Engineer: The target is a MerR family transcriptional regulator from Nocardia, possibly just one domain of it: MDDDMLFTIGALAERTGLTVKTIRFYSDKGIVPPTAHSPTGYRLYDADAAARLELVRTLRELGIGLSTVARCWRTRPL

The starting binder is a nanobody, numbered sequentially along its chain: QVQLQESGGGLVQAGGSLRLSCAASGNVFSNNEAGWYRQAPGKERELVAGITSDGSTNYADSVKGRFTISRDNAKNTVYLQMNSLKPEDTAVYYCAVGRPLDGTPLLVYLYWGQGTQVTVSS

Modelled complex:
């Protein structure tokens, strides 16, 4: 019923504690791409994308380089 | 609960025009953003045009100047006027509504129609 609910960048920032700027950067690099765009062009993210963002945050806090994180995404899903 | 139905697709020669319509089962367009998206075979679905509840519009660069989105709230319908059509415009076109959940600016439902085929031949 609520499976089509999508997060804005603002929702992800509240959820993760990351800045909007950081989340946008991860989207632009293809690390956590948006699931869709709203009719007016805002980035929207499903629950899987939100979970990826939280995982990226955790991996980065552990000292794992962003290029290494990006390679993992590209060759196999989490 | 929201049901969207597109119509107006078909086969048209390059340079021609089509008008797509998206009728909703309820009064959803007066207070929500609406948009047209398209998906060609083997490509991602892309936003083509959007319209806000207050009537502001936006367009993908590839259709700017050729396509016009409009809304008729009395008929609960959103339109896409497509002029100067090119073979590259061939795709399934989808109507969508973005509806904020319970007035929160953080969560949005996207509701989709079933799509209507547009084929542009030379």
């Amino acid at each position: 019923m609520d499976d089509d609910m999508l997060f804005t960048i603002g929702a992800l920032a509240e959820r993760t504690g990351l800045t909007v700027k950081t989340i946008r950067f991860y989207s632009d690099k293809g690390i956590v791409p948006p699931t869709a765009h709203s009719p007016t062009g805002y980035r929207l993210y499903d629950a899987d994308a939100a979970a990826r963002l939280e995982l990226v945050r955790t991996l980065r806090e552990l000292g794992i380089g962003l290029s290494t994180v990006a390679r993992c995404w590209r060759t196999r899903p989490l | 609960q929201v049901q969207l139905q597109e119509s107006g697709g078909g086969l048209v020669q390059a340079g021609g025009s089509l008008r797509l319509s998206c009728a909703a089962s309820g009064n959803v367009f007066s207070n929500n953003e609406a948009g047209w998206y398209r998906q060609a075979p083997g490509k991602e679905r892309e936003l083509v045009a959007g319209i806000t509840s207050d009537g502001s519009t936006n367009y993908a660069d590839s259709v700017k100047g050729r396509f016009t989105i409009s809304r008729d709230n009395a008929k609960n319908t959103v339109y896409l006027q497509m002029n100067s059509l090119k073979p590259e415009d061939t795709a399934v076109y989808y109507c969508a509504v973005g509806r904020p959940l319970d007035g929160t600016p953080l969560l949005v439902y996207l509701y989709w129609g079933q799509g209507t085929q547009v084929t542009v031949s030379s």

How does it sit?

Analyst: All structures here, and all verdicts on binding, are computed rather than measured. The binder's CDR3, from Leu106 to Leu110, runs along target residues Asp4 to Ala11, pairing backbones with Leu6 and Thr8 and reaching Leu44. The binder's Glu33, Tyr37, Leu47 and Asn58 gather around the target's His37 to Thr40.

Engineer: What does the binder mutation L107V do?

Analyst: Leu107 in CDR3 rests against the target's Met5 and Phe7. Shortening it is predicted to be strongly deleterious. No reliable pose emerges, perhaps because valine cannot reach that hydrophobic pair.

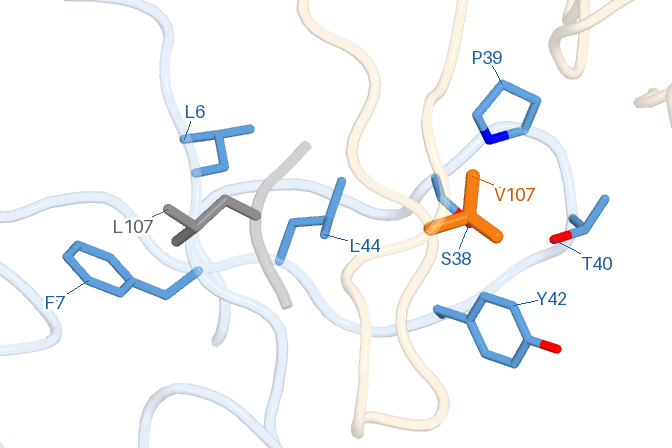
L107V overlaid on the earlier pose near target Leu6 and Phe7, with the old side chain gray, the new one orange and target residues blue. Throughout, dashed lines are the polar contacts of just the one model drawn; a bond that most other predictions lack is treated as absent in the text.

Engineer: And E33L with N58S?

Analyst: Glu33 in CDR1 hydrogen-bonds to target Thr40, Asn58 in CDR2 bonds to the backbone of target Pro39, and both lie against that loop. The mutant is far inferior by the score. Its placement is uncertain; losing polar anchors is a plausible cause, though either mutation could be responsible.

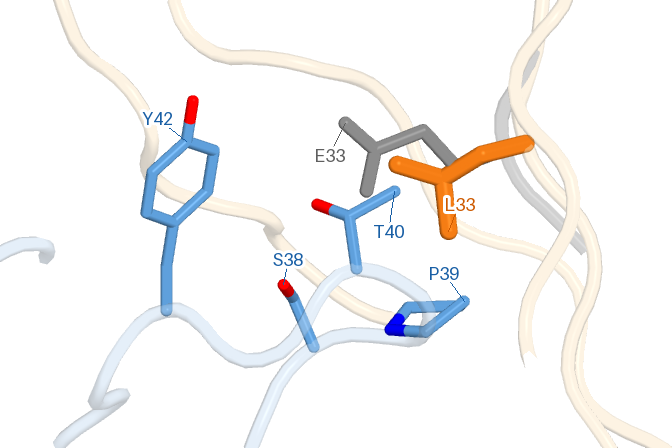
E33L overlaid on the earlier pose beside target Ser38, Pro39 and Thr40.

Engineer: How about T52S with L106G?

Analyst: Thr52 in CDR2 only grazes target Thr40. Leu106 hydrogen-bonds through its backbone to target Thr8 and leans on Gly10 and Ala11. The pair is predicted to be beneficial and becomes the working design. Ser52 stays peripheral, Gly106 keeps just the backbone pairing with Thr8, and Glu33 gains bonds to target Ser38 and the Thr40 backbone. A flexible glycine may help the binder settle, but the mutations are not separated.

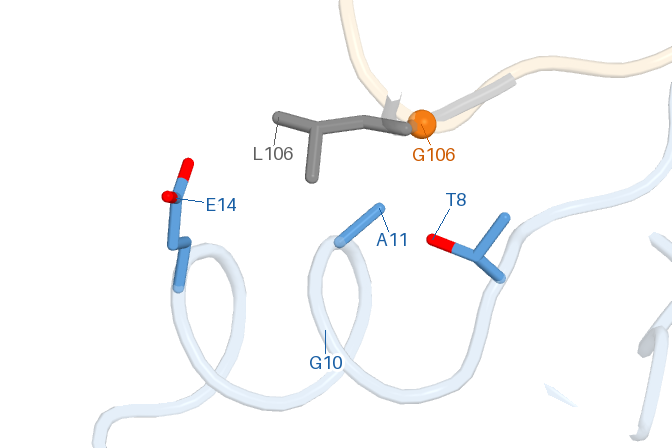
L106G beside target Thr8, Gly10 and Ala11.

Engineer: What happens with E33Y and G98L?

Analyst: Glu33 now bonds to target Ser38 and Thr40, while Gly98 in CDR3 hardly meets target Pro39. By the score, this mutant is inferior. Both new side chains contact Pro39, but position 33 loses its hydrogen bonds and binder Leu110 leaves target Leu44. Packing probably cannot replace the carboxylate's bonds.

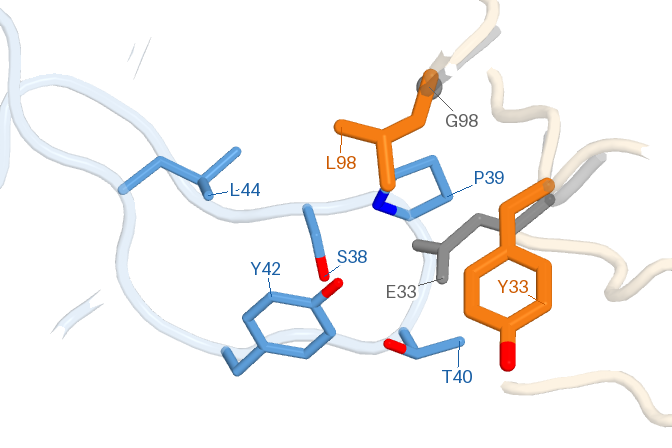
E33Y and G98L around target Ser38, Pro39 and Thr40.

Engineer: And V108Y?

Analyst: Val108 pairs its backbone with target Leu6 and touches Leu44. Tyrosine is predicted to be neutral, so valine stays. The ring adds contact with target Ser38 and Pro39, while Glu33 loses its bonds to Ser38 and the Thr40 backbone. These changes may cancel.

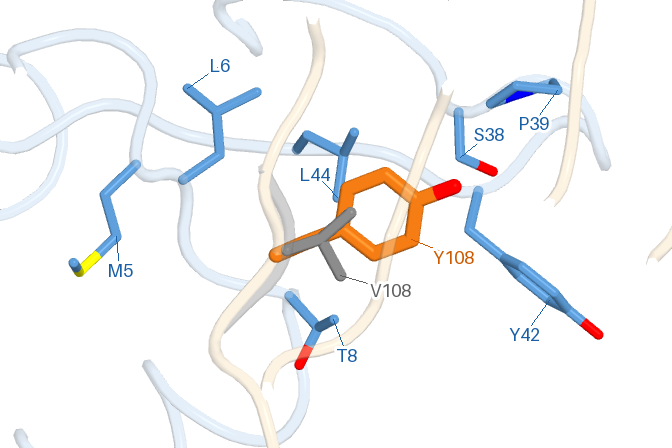
V108Y among target Leu6, Ser38, Pro39 and Leu44.

Engineer: What about G35N with V108M?

Analyst: Gly35 in CDR1 just brushes target Pro39, and Val108 again sits at Leu6 and Leu44. The prediction is strongly deleterious, with no dependable pose. Since position 108 accepts tyrosine, crowding by Asn35 is a reasonable suspect, though unproven.

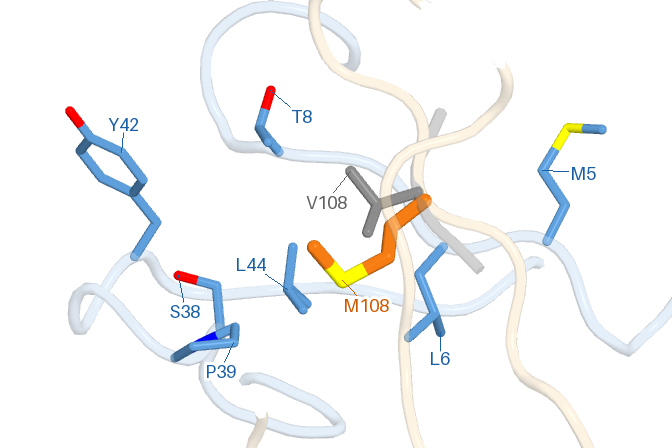
V108M near target Leu6 and Leu44.

Engineer: How does Y109K fare?

Analyst: Tyr109 in CDR3 lies against target Asp4 and Met5. The lysine mutant is superior by the score and takes over as the working design. Lys109 gives up Met5 but stays on Asp4, where a positive charge probably suits the target's acidic N-terminus.

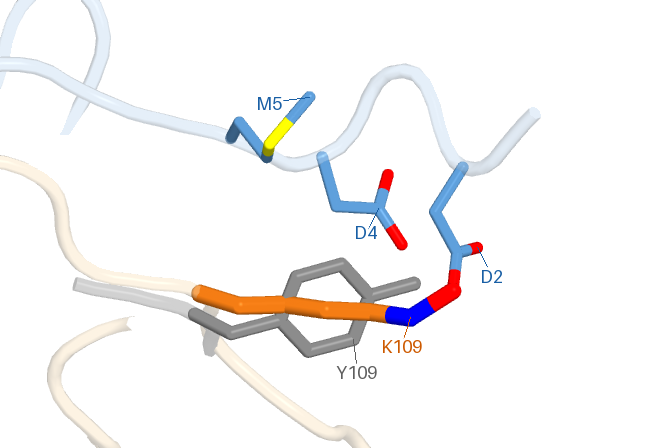
Y109K beside target Asp2, Asp4 and Met5.

Engineer: And E33F?

Analyst: In this working design, Glu33 hydrogen-bonds to target Ser38, Thr40 and Tyr42. Phenylalanine is predicted to be highly deleterious. The model finds no convincing pose, presumably because the ring cannot bond to those hydroxyls. This single mutation shows that position 33 matters in its own right.

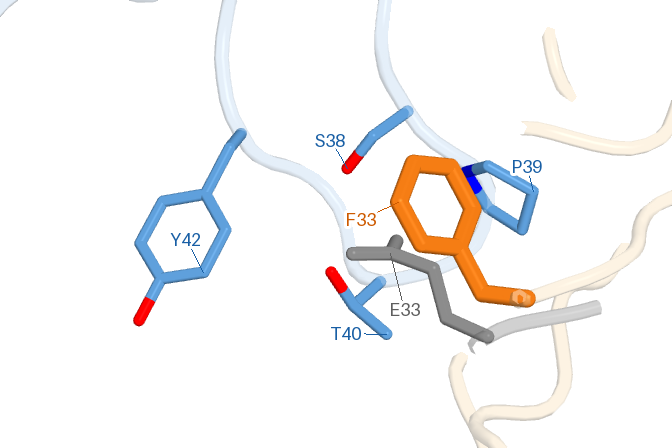
E33F facing target Ser38, Thr40 and Tyr42.

Engineer: What of A34S with G98L?

Analyst: Ala34 in CDR1 and Gly98 both make only glancing contact with target Pro39. Together the mutations are predicted to be beneficial, and both enter the working design. Ser34 remains marginal, Leu98 settles against Pro39, and Val108 adds packing on target Leu6, although binder Tyr37 loses its bond to the Ser38 backbone. Leucine may fill a gap, but serine could contribute too. That makes Tyr33 the likelier problem in the earlier G98L mutant.

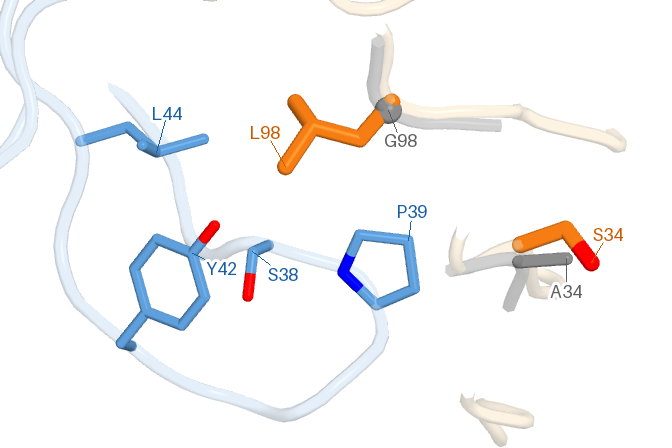
G98L and A34S near target Ser38, Pro39 and Leu44.

Engineer: How about L101I with V108Y?

Analyst: Leu101 in CDR3 touches target Met5, and Val108 sits against Leu6 and Leu44. The score shows no real difference, so neither mutation is kept. Ile101 retains Met5, Tyr108 keeps its backbone pairing but packs on target Thr8 instead, and binder Leu98 picks up Leu44. The contacts seem simply redistributed.

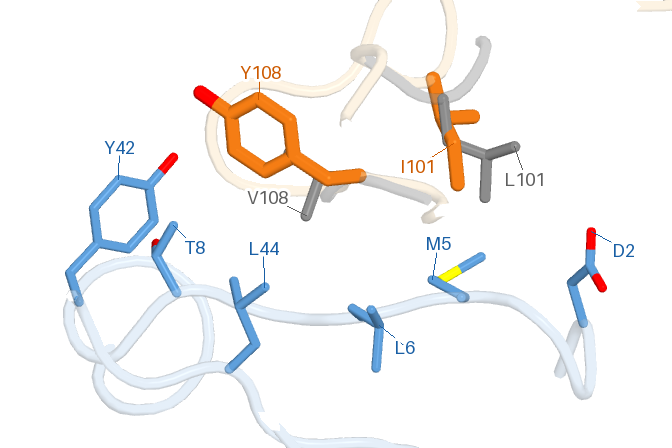
V108Y and L101I near target Met5, Leu6 and Thr8.

Engineer: And V108I with L110I?

Analyst: Val108 and Leu110 both nestle against target Leu6 and Leu44. This combination is predicted to be deleterious. Neither isoleucine holds Leu44, and although Ile110 gains a backbone bond to target Asp4, uncovering that hydrophobic spot may cost more.

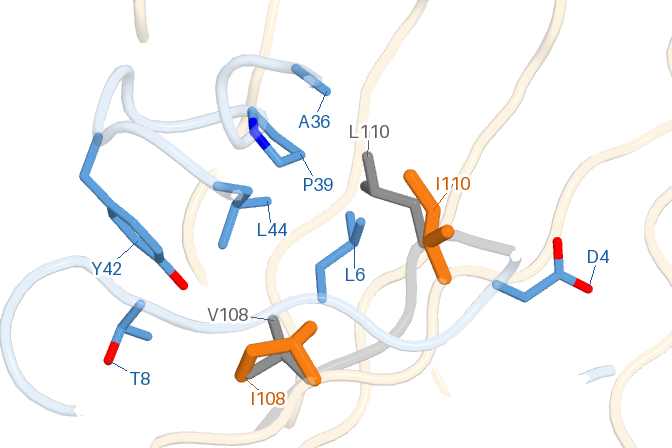
V108I and L110I near target Asp4, Leu6 and Leu44.

Engineer: What does S30K with V108Y give?

Analyst: Ser30 in CDR1 has no lasting contact with the target, while Val108 has its usual Leu6 and Leu44 contacts. The predicted effect is neutral, and the working design stands. Lys30 makes no steady contact either. Tyr108 again meets target Thr8 while Leu98 covers Leu44, apparently an even trade.

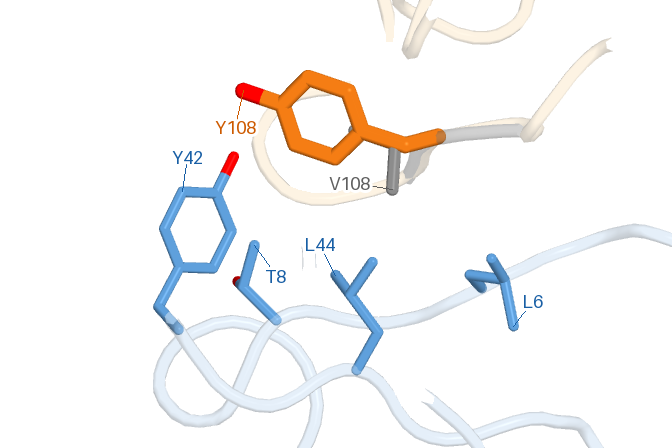
V108Y beside target Leu6, Thr8 and Leu44.

Engineer: And T104L?

Analyst: Thr104 is in CDR3 but does not consistently touch the target. The mutant scores about level and is not adopted. Leucine finds no partner either, which probably explains the indifference.

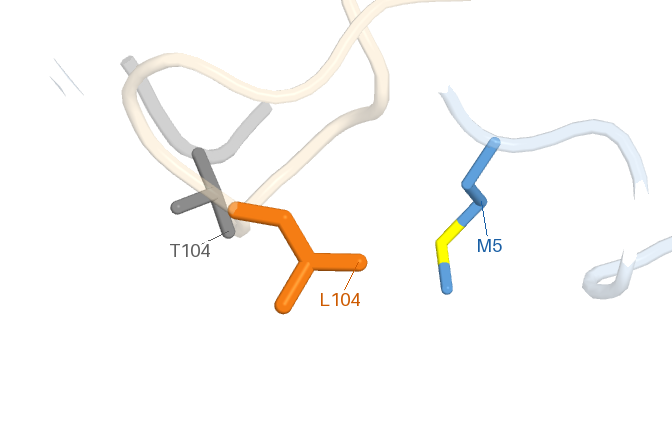
T104L with target Met5.

Engineer: What about G50Y with L110I?

Analyst: Gly50 in CDR2 skims target Pro39, and Leu110 contacts Leu6 and Leu44. The result is far inferior by the score. No trustworthy pose appears. The earlier Ile110 mutant still had one, so a bulky tyrosine crowding Pro39 may be the larger problem.

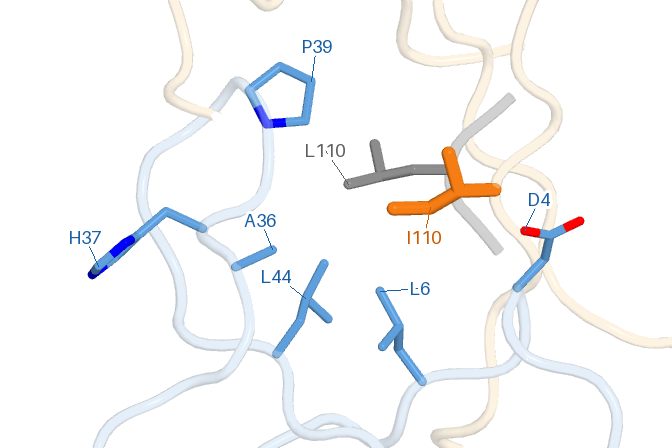
L110I near target Leu6, Pro39 and Leu44.

Engineer: How do L98E and L110F fare?

Analyst: Leu98 rests on target Pro39, and Leu110 on Leu6 and Leu44. Replacing both is predicted to be deleterious. Glu98 still meets Pro39, and Phe110 keeps leucine's partners while adding Pro39 and a backbone bond to target Asp4. However, Glu33 loses its bond to Ser38, and Lys109 loses a salt bridge to Asp4. Those losses, or a charge beside the nonpolar proline, may explain it.

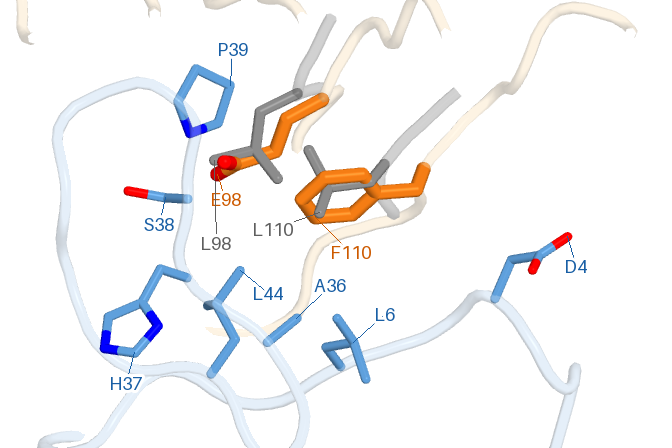
L110F and L98E around target Asp4, Leu6, Pro39 and Leu44.

Engineer: And P105V with L110N?

Analyst: Pro105 in CDR3 lightly touches target Ala11, while Leu110 covers Leu6 and Leu44. The score puts this mutant far below the working design. Val105 stays marginal, and Asn110 only grazes target Asp4 and Leu6. A polar side chain probably suits this hydrophobic patch poorly, though removing proline could also loosen the loop.

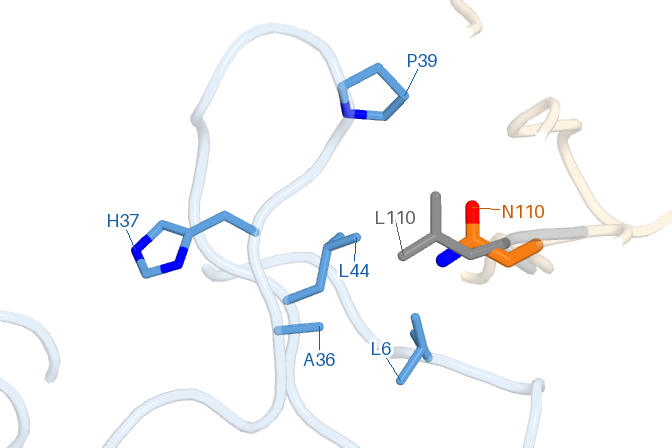
L110N near target Leu6 and Leu44.

Engineer: Which design is best overall?

Analyst: The one carrying A34S, T52S, G98L, L106G and Y109K. It is far superior to the start by the score, and its predicted interface is confident.

Its sequence is: QVQLQESGGGLVQAGGSLRLSCAASGNVFSNNESGWYRQAPGKERELVAGISSDGSTNYADSVKGRFTISRDNAKNTVYLQMNSLKPEDTAVYYCAVLRPLDGTPGLVKLYWGQGTQVTVSS

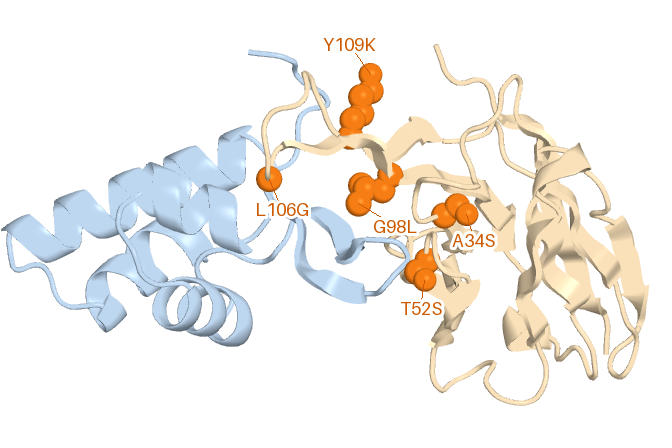
The final complex, with the target pale blue, the binder pale orange and side chains that differ from the start as orange spheres.

Engineer: So what does this target want from a binder?

Analyst: The predictions favor a grip on two neighboring stretches. Along the target's N-terminal stretch, binder positions 106 and 108 pair backbones with Thr8 and Leu6, and glycine suffices at 106. Leu107 covers target Met5 and Phe7, Leu110 covers Leu6 and Leu44, and a positive Lys109 meets Asp4. Position 108 takes valine or tyrosine about equally.

At the target's Pro39 loop, they favor a carboxylate at binder position 33, bonding to Ser38, Thr40 and Tyr42. The binder's Tyr37 and Asn58 bond to the target backbone, while Leu47 and Leu98 give the proline hydrophobic cover.

They disfavor nonpolar or aromatic residues at 33 and shortening Leu107. On weaker evidence from paired mutations, they also argue against replacing Leu110, putting a negative charge at 98, or enlarging Gly35 or Gly50.